The antibody Fv covered a mixed surface on a HicB-like antitoxin domain protein from Bacillaceae: a strand with aromatic side chains in and beside it, the neighbouring loops, and a helix running from acidic residues through a hydrophobic patch to an arginine.

Target sequence: MPMYKFYAMIDREKLDGTGHYMVSFPDVENCFTYGEDMQEAVSNAHDALRELLIVEEQRGKGIPKASKLPDLVLKQGASYVLIEVNTDVKREAV

Starting Fv: VH: QVQLQESGPGLVKPSETLSLTCAVSGYSISGLSSLGWIRQPPGKGLEWIGSIFLTGSTSYNPSLKSRVTISVDTSKNQFSLKLSSVTAADTAVYYCAGRELDDVDPLNWGQGTLVTVSS VL: QSVLTQPPSVSAAPGQKVTISCSGSSSFIGYQYVSWYQQLPGTAPKRLIYDNSERPSGIPDRFSGSKSGTSATLGITGLQTGDEADYYCGTDFSARKNVFGGGTKLEIK

A model of the two together, with the target as the first chain:
């Protein structure tokens, strides 16, 4: 089944007076999350990307092309993590 | 055509659990990509409480996360909110909402139900 | 303190136009689609705009939405007295982390 790999950009930013690791995807519009530490941010990045791509596949929309790391415009101070997801889903629970 | 309707007790005592149900009619709950709860204290703005996704994964507002549970009962075409250990600060109108999985207009929210937390 | 900033109020005369701004960080406006909600007094919020600029069925084209950078804008033309309401920007439930602006009261004078 479809496997996708996209870089997440993870950047530390204040949220409501606390520091959070904010997650966006340079190649994937409307895909955003955050975590209290890097491990949580990466885990949340996986879930956010997977759920967005499942919806985009169901709607028959084109999936964005993933950039390779050298082709990204990097933000100073941010971490870039390759996130791999499988859009296989059972529609048994919501 | 598609409707969401909140239900549950309008009065909850402090320290107890607020429990609400959202019934979905005119559409299968399995056809929604996400389901969520929002609240609005009287005279105040909107606050997202949390969501549940078609994957079964949940995401909660960090300020409420320790007290919130959202779940789905597909056989009843319903989903629910439980908010534990309530105080007067939890008095609000509670709304349910969802987003379709297919390429149609997003659903409007439910009508809302006022829940008052008082002795 | 909302992470999305809206003016507390705006006012205009019937027949005129108004814009309502919604600004935030790259994390909330720049990376997510924006929706707009109308809340008439004593009623539930109604979705006016979704996915930055799309109108649900039944919403007249005098309501418009746009997003540029870290700012989103709701435009309303041909103002009517029935447009007097609170207007919120925010995300919808396609997002895993949802936020709302603090709301803007529109007064028709």
């Amino acid at each position: 089944m479809p496997m996708y790999k996209f870089y997440a950009m993870i950047d530390r930013e204040k949220l409501d007076g606390t520091g959070h690791y904010m997650v966006s995807f340079p190649d994937v519009e409307n895909c955003f999350t955050y975590g209290e530490d890097m491990q949580e941010a990466v885990s949340n990045a996986h879930d956010a990307l997977r759920e967005l791509l499942i919806v985009e596949e169901q709607r028959g929309k084109g999936i964005p092309k993933a950039s390779k790391l050298p082709d990204l415009v990097l933000k100073q101070g941010a971490s870039y993590v390759l996130i791999e997801v499988n859009t296989d889903v059972k529609r048994e629970a919501v | 055509q598609v409707q969401l309707q909140e239900s549950g007790p309008g009065l909850v005592k402090p320290s107890e659990t607020l429990s609400l149900t959202c019934a979905v009619s005119g559409y299968s709950i399995s056809g929604l990509s996400s389901l969520g709860w929002i609240r609005q204290p009287p005279g105040k703005g909107l606050e997202w409480i949390g969501s549940i996704f078609l994957t079964g994964s949940t995401s909660y507002n960090p300020s409420l996360k320790s007290r919130v549970t959202i779940s789905v009962d597909t056989s009843k075409n319903q989903f629910s909110l439980k908010l534990s250990s309530v105080t007067a600060a939890d008095t609000a109108v509670y709304y349910c909402a969802g987003r379709e999985l297919d390429d149609v207009d997003p659903l409007n929210w439910g009508q809302g139900t006022l829940v008052t937390v008082s002795s | 303190q909302s992470v999305l900033t809206q003016p507390p109020s705006v006012s205009a005369a019937p027949g005129q136009k108004v814009t309502i701004s919604c600004s935030g960080s790259s994390s909330f406006i720049g990376y997510q689609y924006v929706s707009w909600y109308q809340q008439l007094p004593g009623t539930a919020p109604k979705r006016l705009i979704y996915d930055n600029s799309e109108r649900p069925s039944g919403i007249p084209d005098r309501f418009s939405g746009s997003k540029s950078g870290t700012s989103a804008t709701l435009g309303i033309t041909g103002l009517q007295t029935g447009d007097e309401a609170d207007y919120y920007c925010g995300t919808d439930f396609s997002a895993r982390k949802n936020v709302f602006g603090g709301g803007t009261k529109l007064e028709i004078k």

Every structure and binding effect described here was predicted by computation, not measured. Binder residues are marked HC or LC for heavy or light chain, unmarked residues belong to the target, and numbering is sequential along each chain.

The first candidate changed LC tyrosine 31 to arginine and LC lysine 97 to leucine. The tyrosine had touched Ser24 and Phe32 and paired backbones with Asn30; the lysine had lain along Phe32, Thr33 and Tyr34. Predicted binding was unchanged, so the starting design stayed. Both new side chains packed only against Phe32, with new polar contacts elsewhere perhaps compensating.

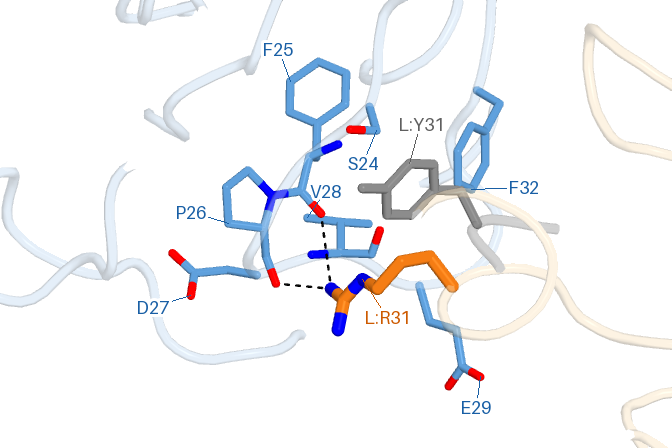
LC tyrosine 31 (gray) to arginine (orange), with target residues in blue, including Ser24, Pro26 and Phe32. Only one of the repeated predictions is pictured each time, with dashes for its possible hydrogen bonds; the text follows the consensus of the predictions, so the two can differ.

Next came HC threonine 55 to valine and HC arginine 99 to lysine. The threonine had hydrogen-bonded to Glu51, while the arginine sat near the like-charged Arg59. The predicted loss was large. The binder shifted and the valine met Ile54, possibly because no hydroxyl remained to hold it at Glu51.

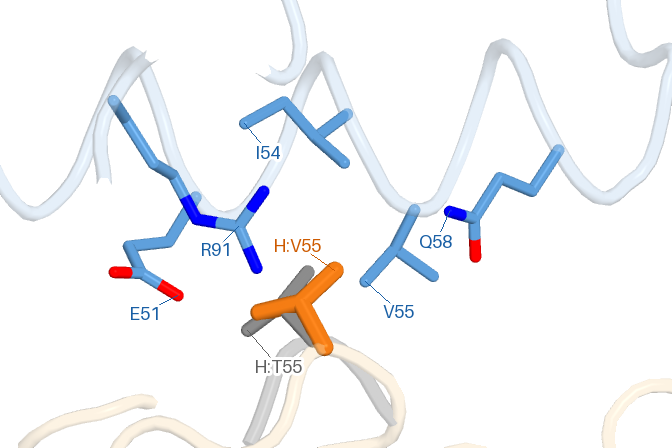
HC threonine 55 to valine near Glu51 and Ile54, with the old binder superposed on the new pose.

HC leucine 35 to methionine was paired with HC phenylalanine 53 to serine. Only the phenylalanine had made steady contact, against Glu51. The calculation strongly disfavored the pair and gave no reliable placement. Removing the ring may have left that loop unsupported.

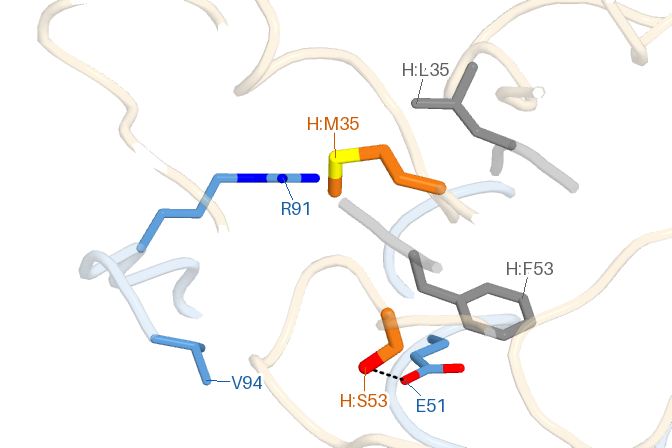
HC phenylalanine 53 to serine and HC leucine 35 to methionine, with Glu51, Arg91 and Val94.

Another candidate combined HC phenylalanine 53 to glutamate, LC glutamine 32 to phenylalanine and LC tyrosine 33 to tryptophan. The originals had touched Glu51, Phe32 and the Glu29–Asn30 pair, respectively. It badly underperformed in silico. Its position was too uncertain to read contacts, though a carboxylate beside Glu51 was one plausible liability.

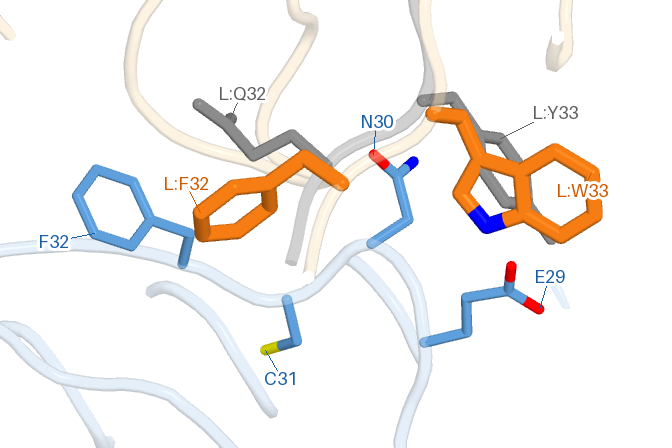
LC tyrosine 33 to tryptophan and LC glutamine 32 to phenylalanine, overlaid on the earlier pose beside Glu29, Asn30 and Phe32.

LC phenylalanine 28 to isoleucine and LC tyrosine 33 to isoleucine replaced two rings, the first resting on Leu15, Met22 and Phe32, the second on Glu29 and Asn30. Predicted binding was sharply reduced. LC Ile33 kept its predecessor's contacts, but LC Ile28 reached only Phe32, suggesting that this hydrophobic patch needed a broader side chain.

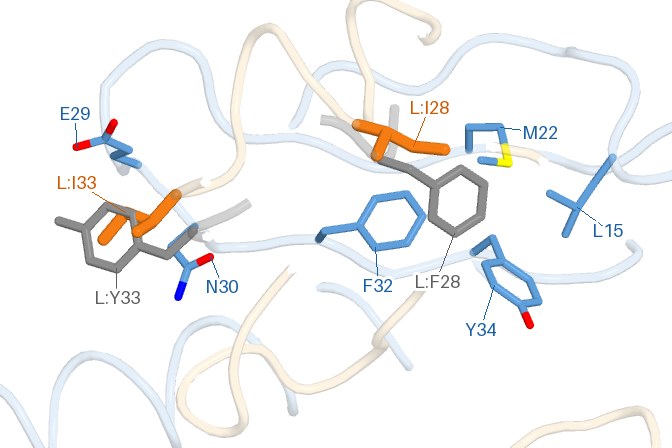
LC phenylalanine 28 and LC tyrosine 33 to isoleucine, with Leu15, Met22, Glu29, Asn30 and Phe32.

HC serine 57 to arginine came with HC leucine 101 to asparagine. The serine had grazed Asp47 and Glu51; the leucine had covered Val55 and Gln58. This was predicted to diminish binding greatly. The arginine formed a salt bridge with Glu51 and the asparagine bonded to Gln58, but the binder moved, breaking the bridge from HC Lys65 to Glu40. The new polar contacts apparently could not repay what was lost.

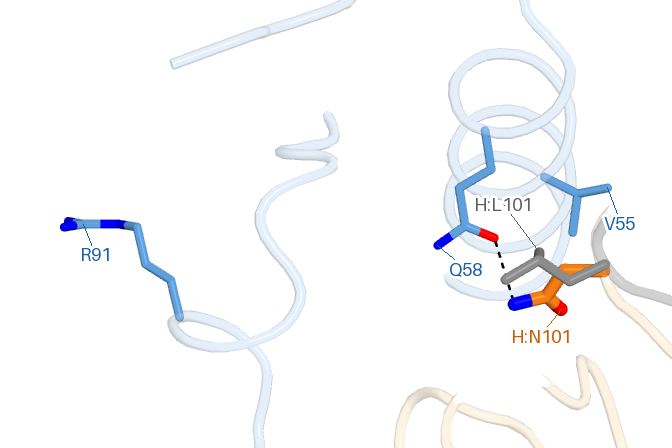
HC leucine 101 to asparagine, beside Val55 and Gln58.

HC isoleucine 29 to valine altered a residue without steady contact, while HC phenylalanine 53 to tryptophan enlarged the ring against Glu51. The candidate underperformed in silico. The tryptophan still met Glu51, but HC Leu54 left Ile54, perhaps displaced by its bulkier neighbour.

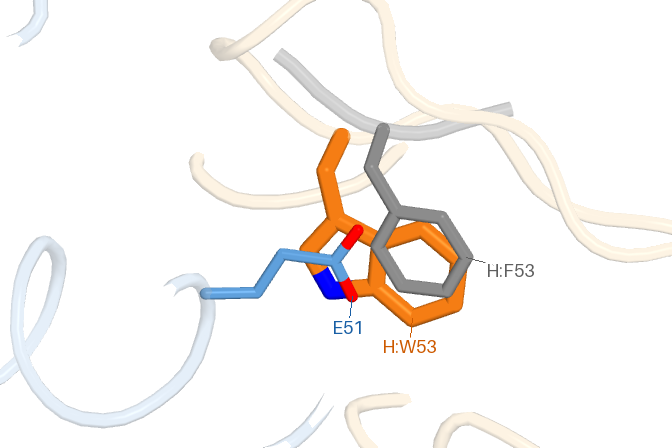
HC phenylalanine 53 to tryptophan, beside Glu51.

LC arginine 96 to phenylalanine was tried with LC lysine 97 to leucine. The arginine had lain across Asp47 and Ala48 and formed a salt bridge with Glu51; the lysine had spanned Phe32 to Tyr34. A predicted gain made this the best design so far. The phenylalanine covered Thr33, Asp47, Ala48 and Glu51 and paired backbones with Phe32, while the leucine touched Phe32 and Tyr34. HC Thr55 also gained a hydrogen bond to Arg50. Nonpolar packing between strand and helix probably outweighed the lost salt bridge.

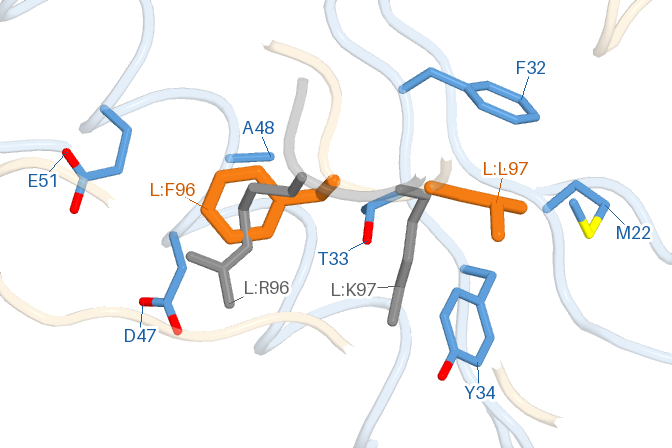
LC arginine 96 to phenylalanine and LC lysine 97 to leucine, among Phe32, Tyr34, Ala48 and Glu51.

Onto that design went HC leucine 54 to tyrosine and HC arginine 99 to glutamine. The leucine now offered only a backbone hydrogen bond to Glu51, and the arginine still faced Arg59. The calculation favored the pair, and both were carried forward. The tyrosine kept the bond and reached Ile54, while the glutamine merely brushed Arg59. Added packing, reduced repulsion or both could explain the result.

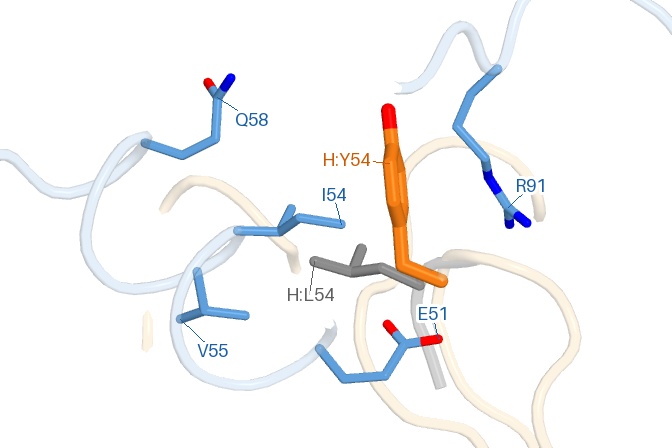
HC leucine 54 to tyrosine, near Glu51, Ile54 and Arg91.

LC serine 27 to isoleucine, LC tyrosine 33 to threonine and LC serine 94 to asparagine followed. The first had bonded to Glu13, the second to Glu29 and Asn30, and the third had skimmed Asn30. Predicted binding held level, and none was kept. The isoleucine packed against Met9, Glu13, Met22 and Phe32, and the threonine still held Asn30, so new contacts may simply have balanced lost hydrogen bonds.

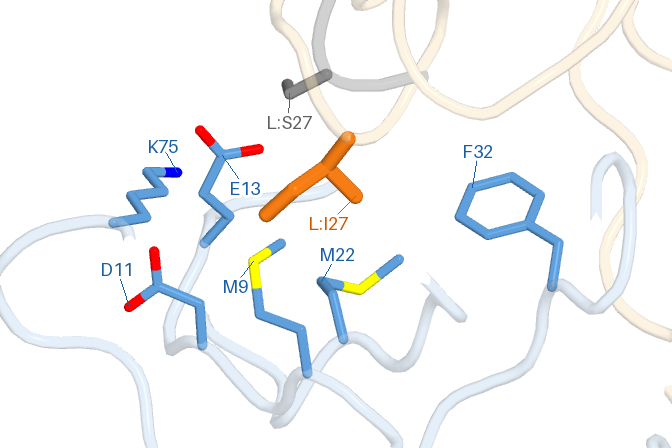
LC serine 27 to isoleucine, among Met9, Glu13, Met22 and Phe32.

HC valine 104 to alanine was combined with LC tyrosine 31 to arginine. The valine had leaned on Arg59, the tyrosine on Met9, Ser24 and Phe32. The calculation showed no clear preference, so the best design so far stood. The arginine hydrogen-bonded to the backbone of Phe25 and Pro26 while the alanine scarcely reached Arg59, apparently an even trade.

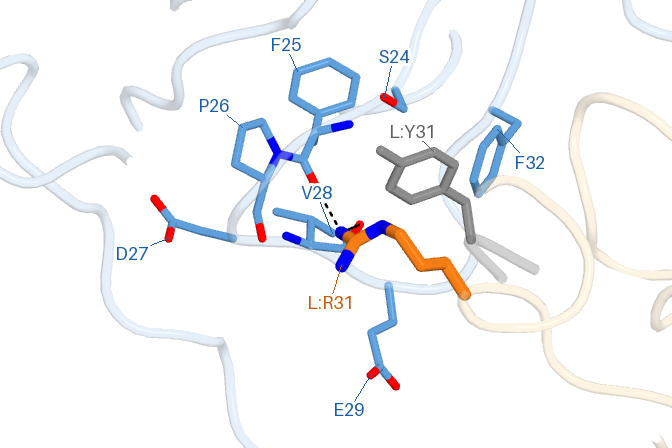
LC tyrosine 31 to arginine, beside Ser24, Phe25, Pro26 and Phe32.

HC serine 30 to glutamine accompanied LC phenylalanine 96 to tyrosine and LC leucine 97 to valine. The serine had made no lasting contact, the phenylalanine had rested on Asp47, Ala48 and Glu51, and the leucine on Leu15, Phe32 and Tyr34. Predicted binding was reduced. The glutamine stayed free and both LC residues picked up Thr33, but the valine fell short of Leu15. That gap, or the cost of burying a hydroxyl, may have been responsible.

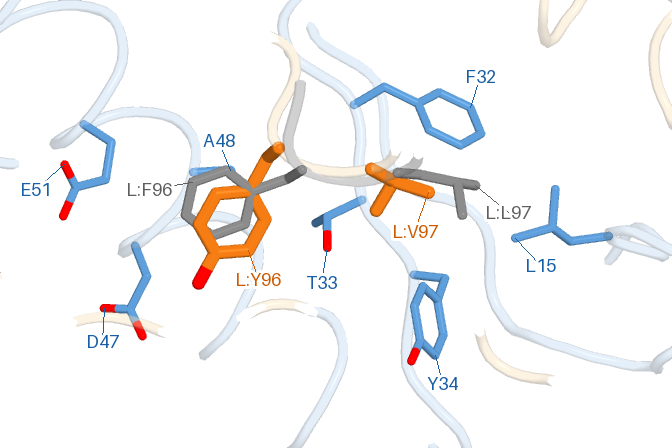
LC phenylalanine 96 to tyrosine and LC leucine 97 to valine, with Leu15, Thr33, Ala48 and Glu51.

The next candidate changed HC aspartate 102 to arginine, again with HC valine 104 to alanine and LC tyrosine 31 to arginine. The aspartate had hovered by Gln58 and Arg59, and the other two sat as before. This was predicted to boost binding, and all three were adopted. HC Arg102 hydrogen-bonded to Gln58, and LC Arg31 again held the target's backbone. Since the other two substitutions had been neutral together, HC Arg102 made the difference here, probably through its longer reach.

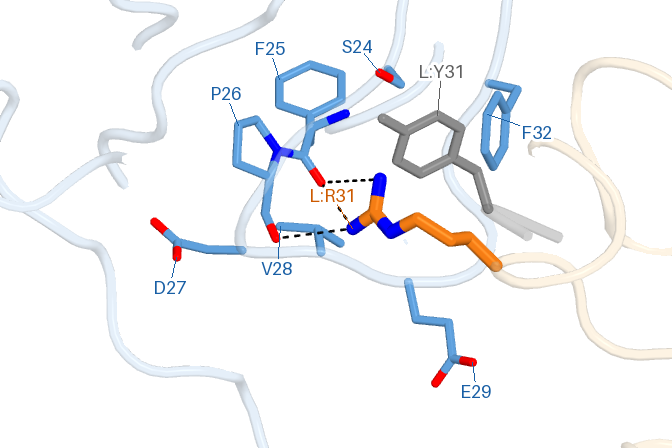
LC tyrosine 31 to arginine, with Phe25, Pro26 and Phe32.

In the same HC loop, glutamate 100 to isoleucine was paired with aspartate 103 to glutamate. The first had made a backbone hydrogen bond to Arg59, which the second only grazed. Predicted binding was essentially unchanged, and neither was retained. Both new residues met Arg59 through backbone bonds, which may explain why their side chains mattered little.

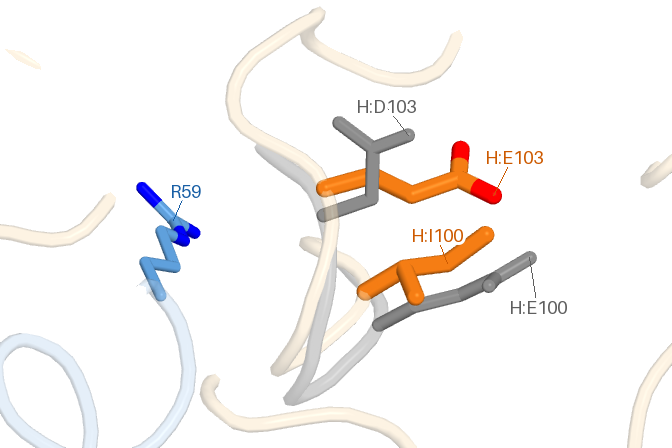
HC glutamate 100 to isoleucine and HC aspartate 103 to glutamate, beside Arg59.

Then came HC phenylalanine 53 to tyrosine, HC serine 57 to valine and HC tyrosine 60 to tryptophan. The phenylalanine had pressed on Glu51, the serine now hydrogen-bonded to it, and the tyrosine had a backbone bond to Tyr34. The calculation disfavored the set. Both aromatic positions kept their contacts, but the valine could not bond to Glu51 and HC Thr55 lost Arg50, suggesting a weakened polar network.

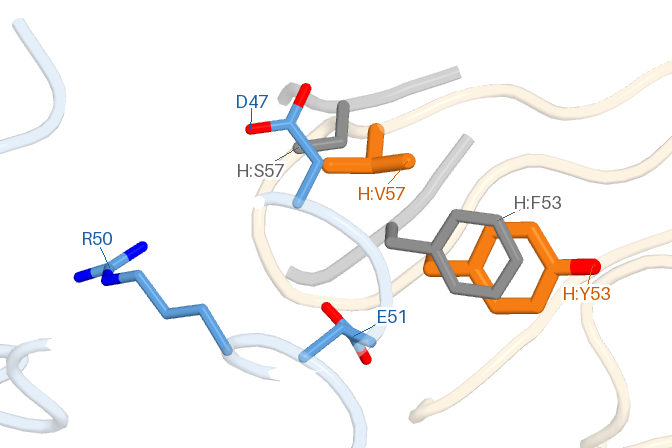
HC serine 57 to valine and HC phenylalanine 53 to tyrosine, facing Asp47, Arg50 and Glu51.

HC arginine 102 to methionine and LC phenylalanine 96 to asparagine replaced the hydrogen-bond partner of Gln58 and the ring over Thr33, Asp47, Ala48 and Glu51. The result was a predicted loss. The methionine only leaned on Gln58, and the asparagine bonded to Glu51 but packed against Ala48 alone. Either the missing bond or the reduced coverage could account for it.

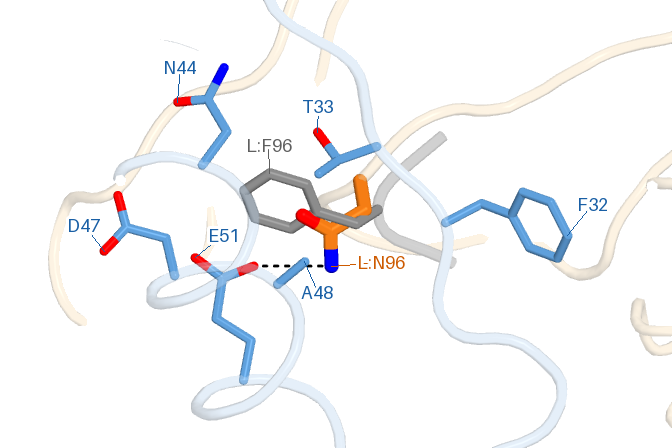
LC phenylalanine 96 to asparagine, among Thr33, Asp47, Ala48 and Glu51.

HC serine 30 to glycine was tried with HC serine 57 to aspartate. The first serine had touched Arg91; the second had lain against Asp47 and bonded to Glu51. This candidate underperformed in silico. The glycine hardly reached Arg91, and the aspartate formed a salt bridge with Arg50 but sat close to Asp47, while HC Thr55 lost its bond to Arg50. Repulsion and lost hydrogen bonds probably outweighed the bridge.

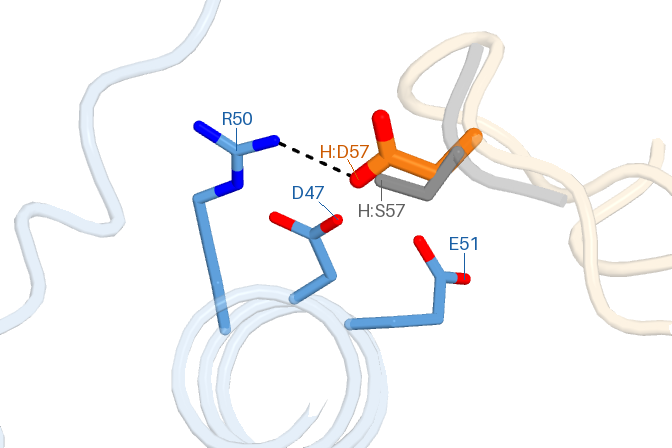
HC serine 57 to aspartate, beside Asp47, Arg50 and Glu51.

The best design overall carried HC Tyr54, Gln99, Arg102 and Ala104 with LC Arg31, Phe96 and Leu97. It far outperformed the start in silico, and its interface was modelled with confidence.

Final Fv: VH: QVQLQESGPGLVKPSETLSLTCAVSGYSISGLSSLGWIRQPPGKGLEWIGSIFYTGSTSYNPSLKSRVTISVDTSKNQFSLKLSSVTAADTAVYYCAGQELRDADPLNWGQGTLVTVSS VL: QSVLTQPPSVSAAPGQKVTISCSGSSSFIGRQYVSWYQQLPGTAPKRLIYDNSERPSGIPDRFSGSKSGTSATLGITGLQTGDEADYYCGTDFSAFLNVFGGGTKLEIK

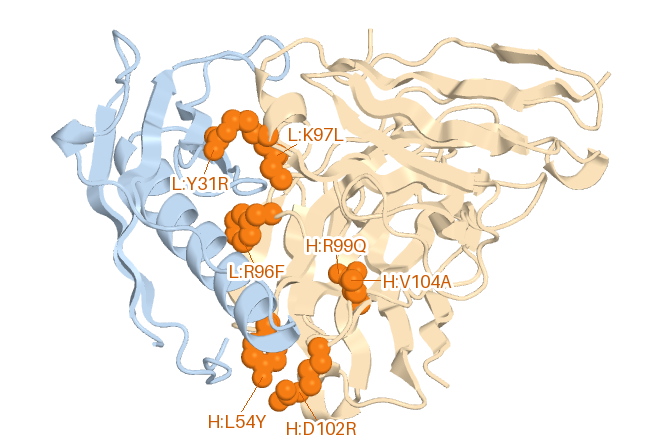
The final complex, with the target pale blue, the binder pale orange and the substituted side chains as orange spheres.

The predictions favored a binder with a nonpolar centre: phenylalanine at LC 96 between strand and helix, leucine at LC 97 along the strand, and phenylalanine at LC 28 over Leu15 and Phe32. Around Glu51 they favored phenylalanine at HC 53 and small hydroxyl side chains at HC 55 and 57. Farther along the helix they preferred HC Tyr54 on Ile54, HC Leu101 on Val55, a long hydrogen-bond donor at HC 102 for Gln58, and a neutral HC 99 near Arg59. Because the substitutions came in groups, most of these assignments remained inferences. The calculation disfavored candidates that replaced HC Phe53, put charged or nonpolar residues in place of those hydroxyls, or made the hydrophobic contacts smaller or more polar, even when a new salt bridge appeared.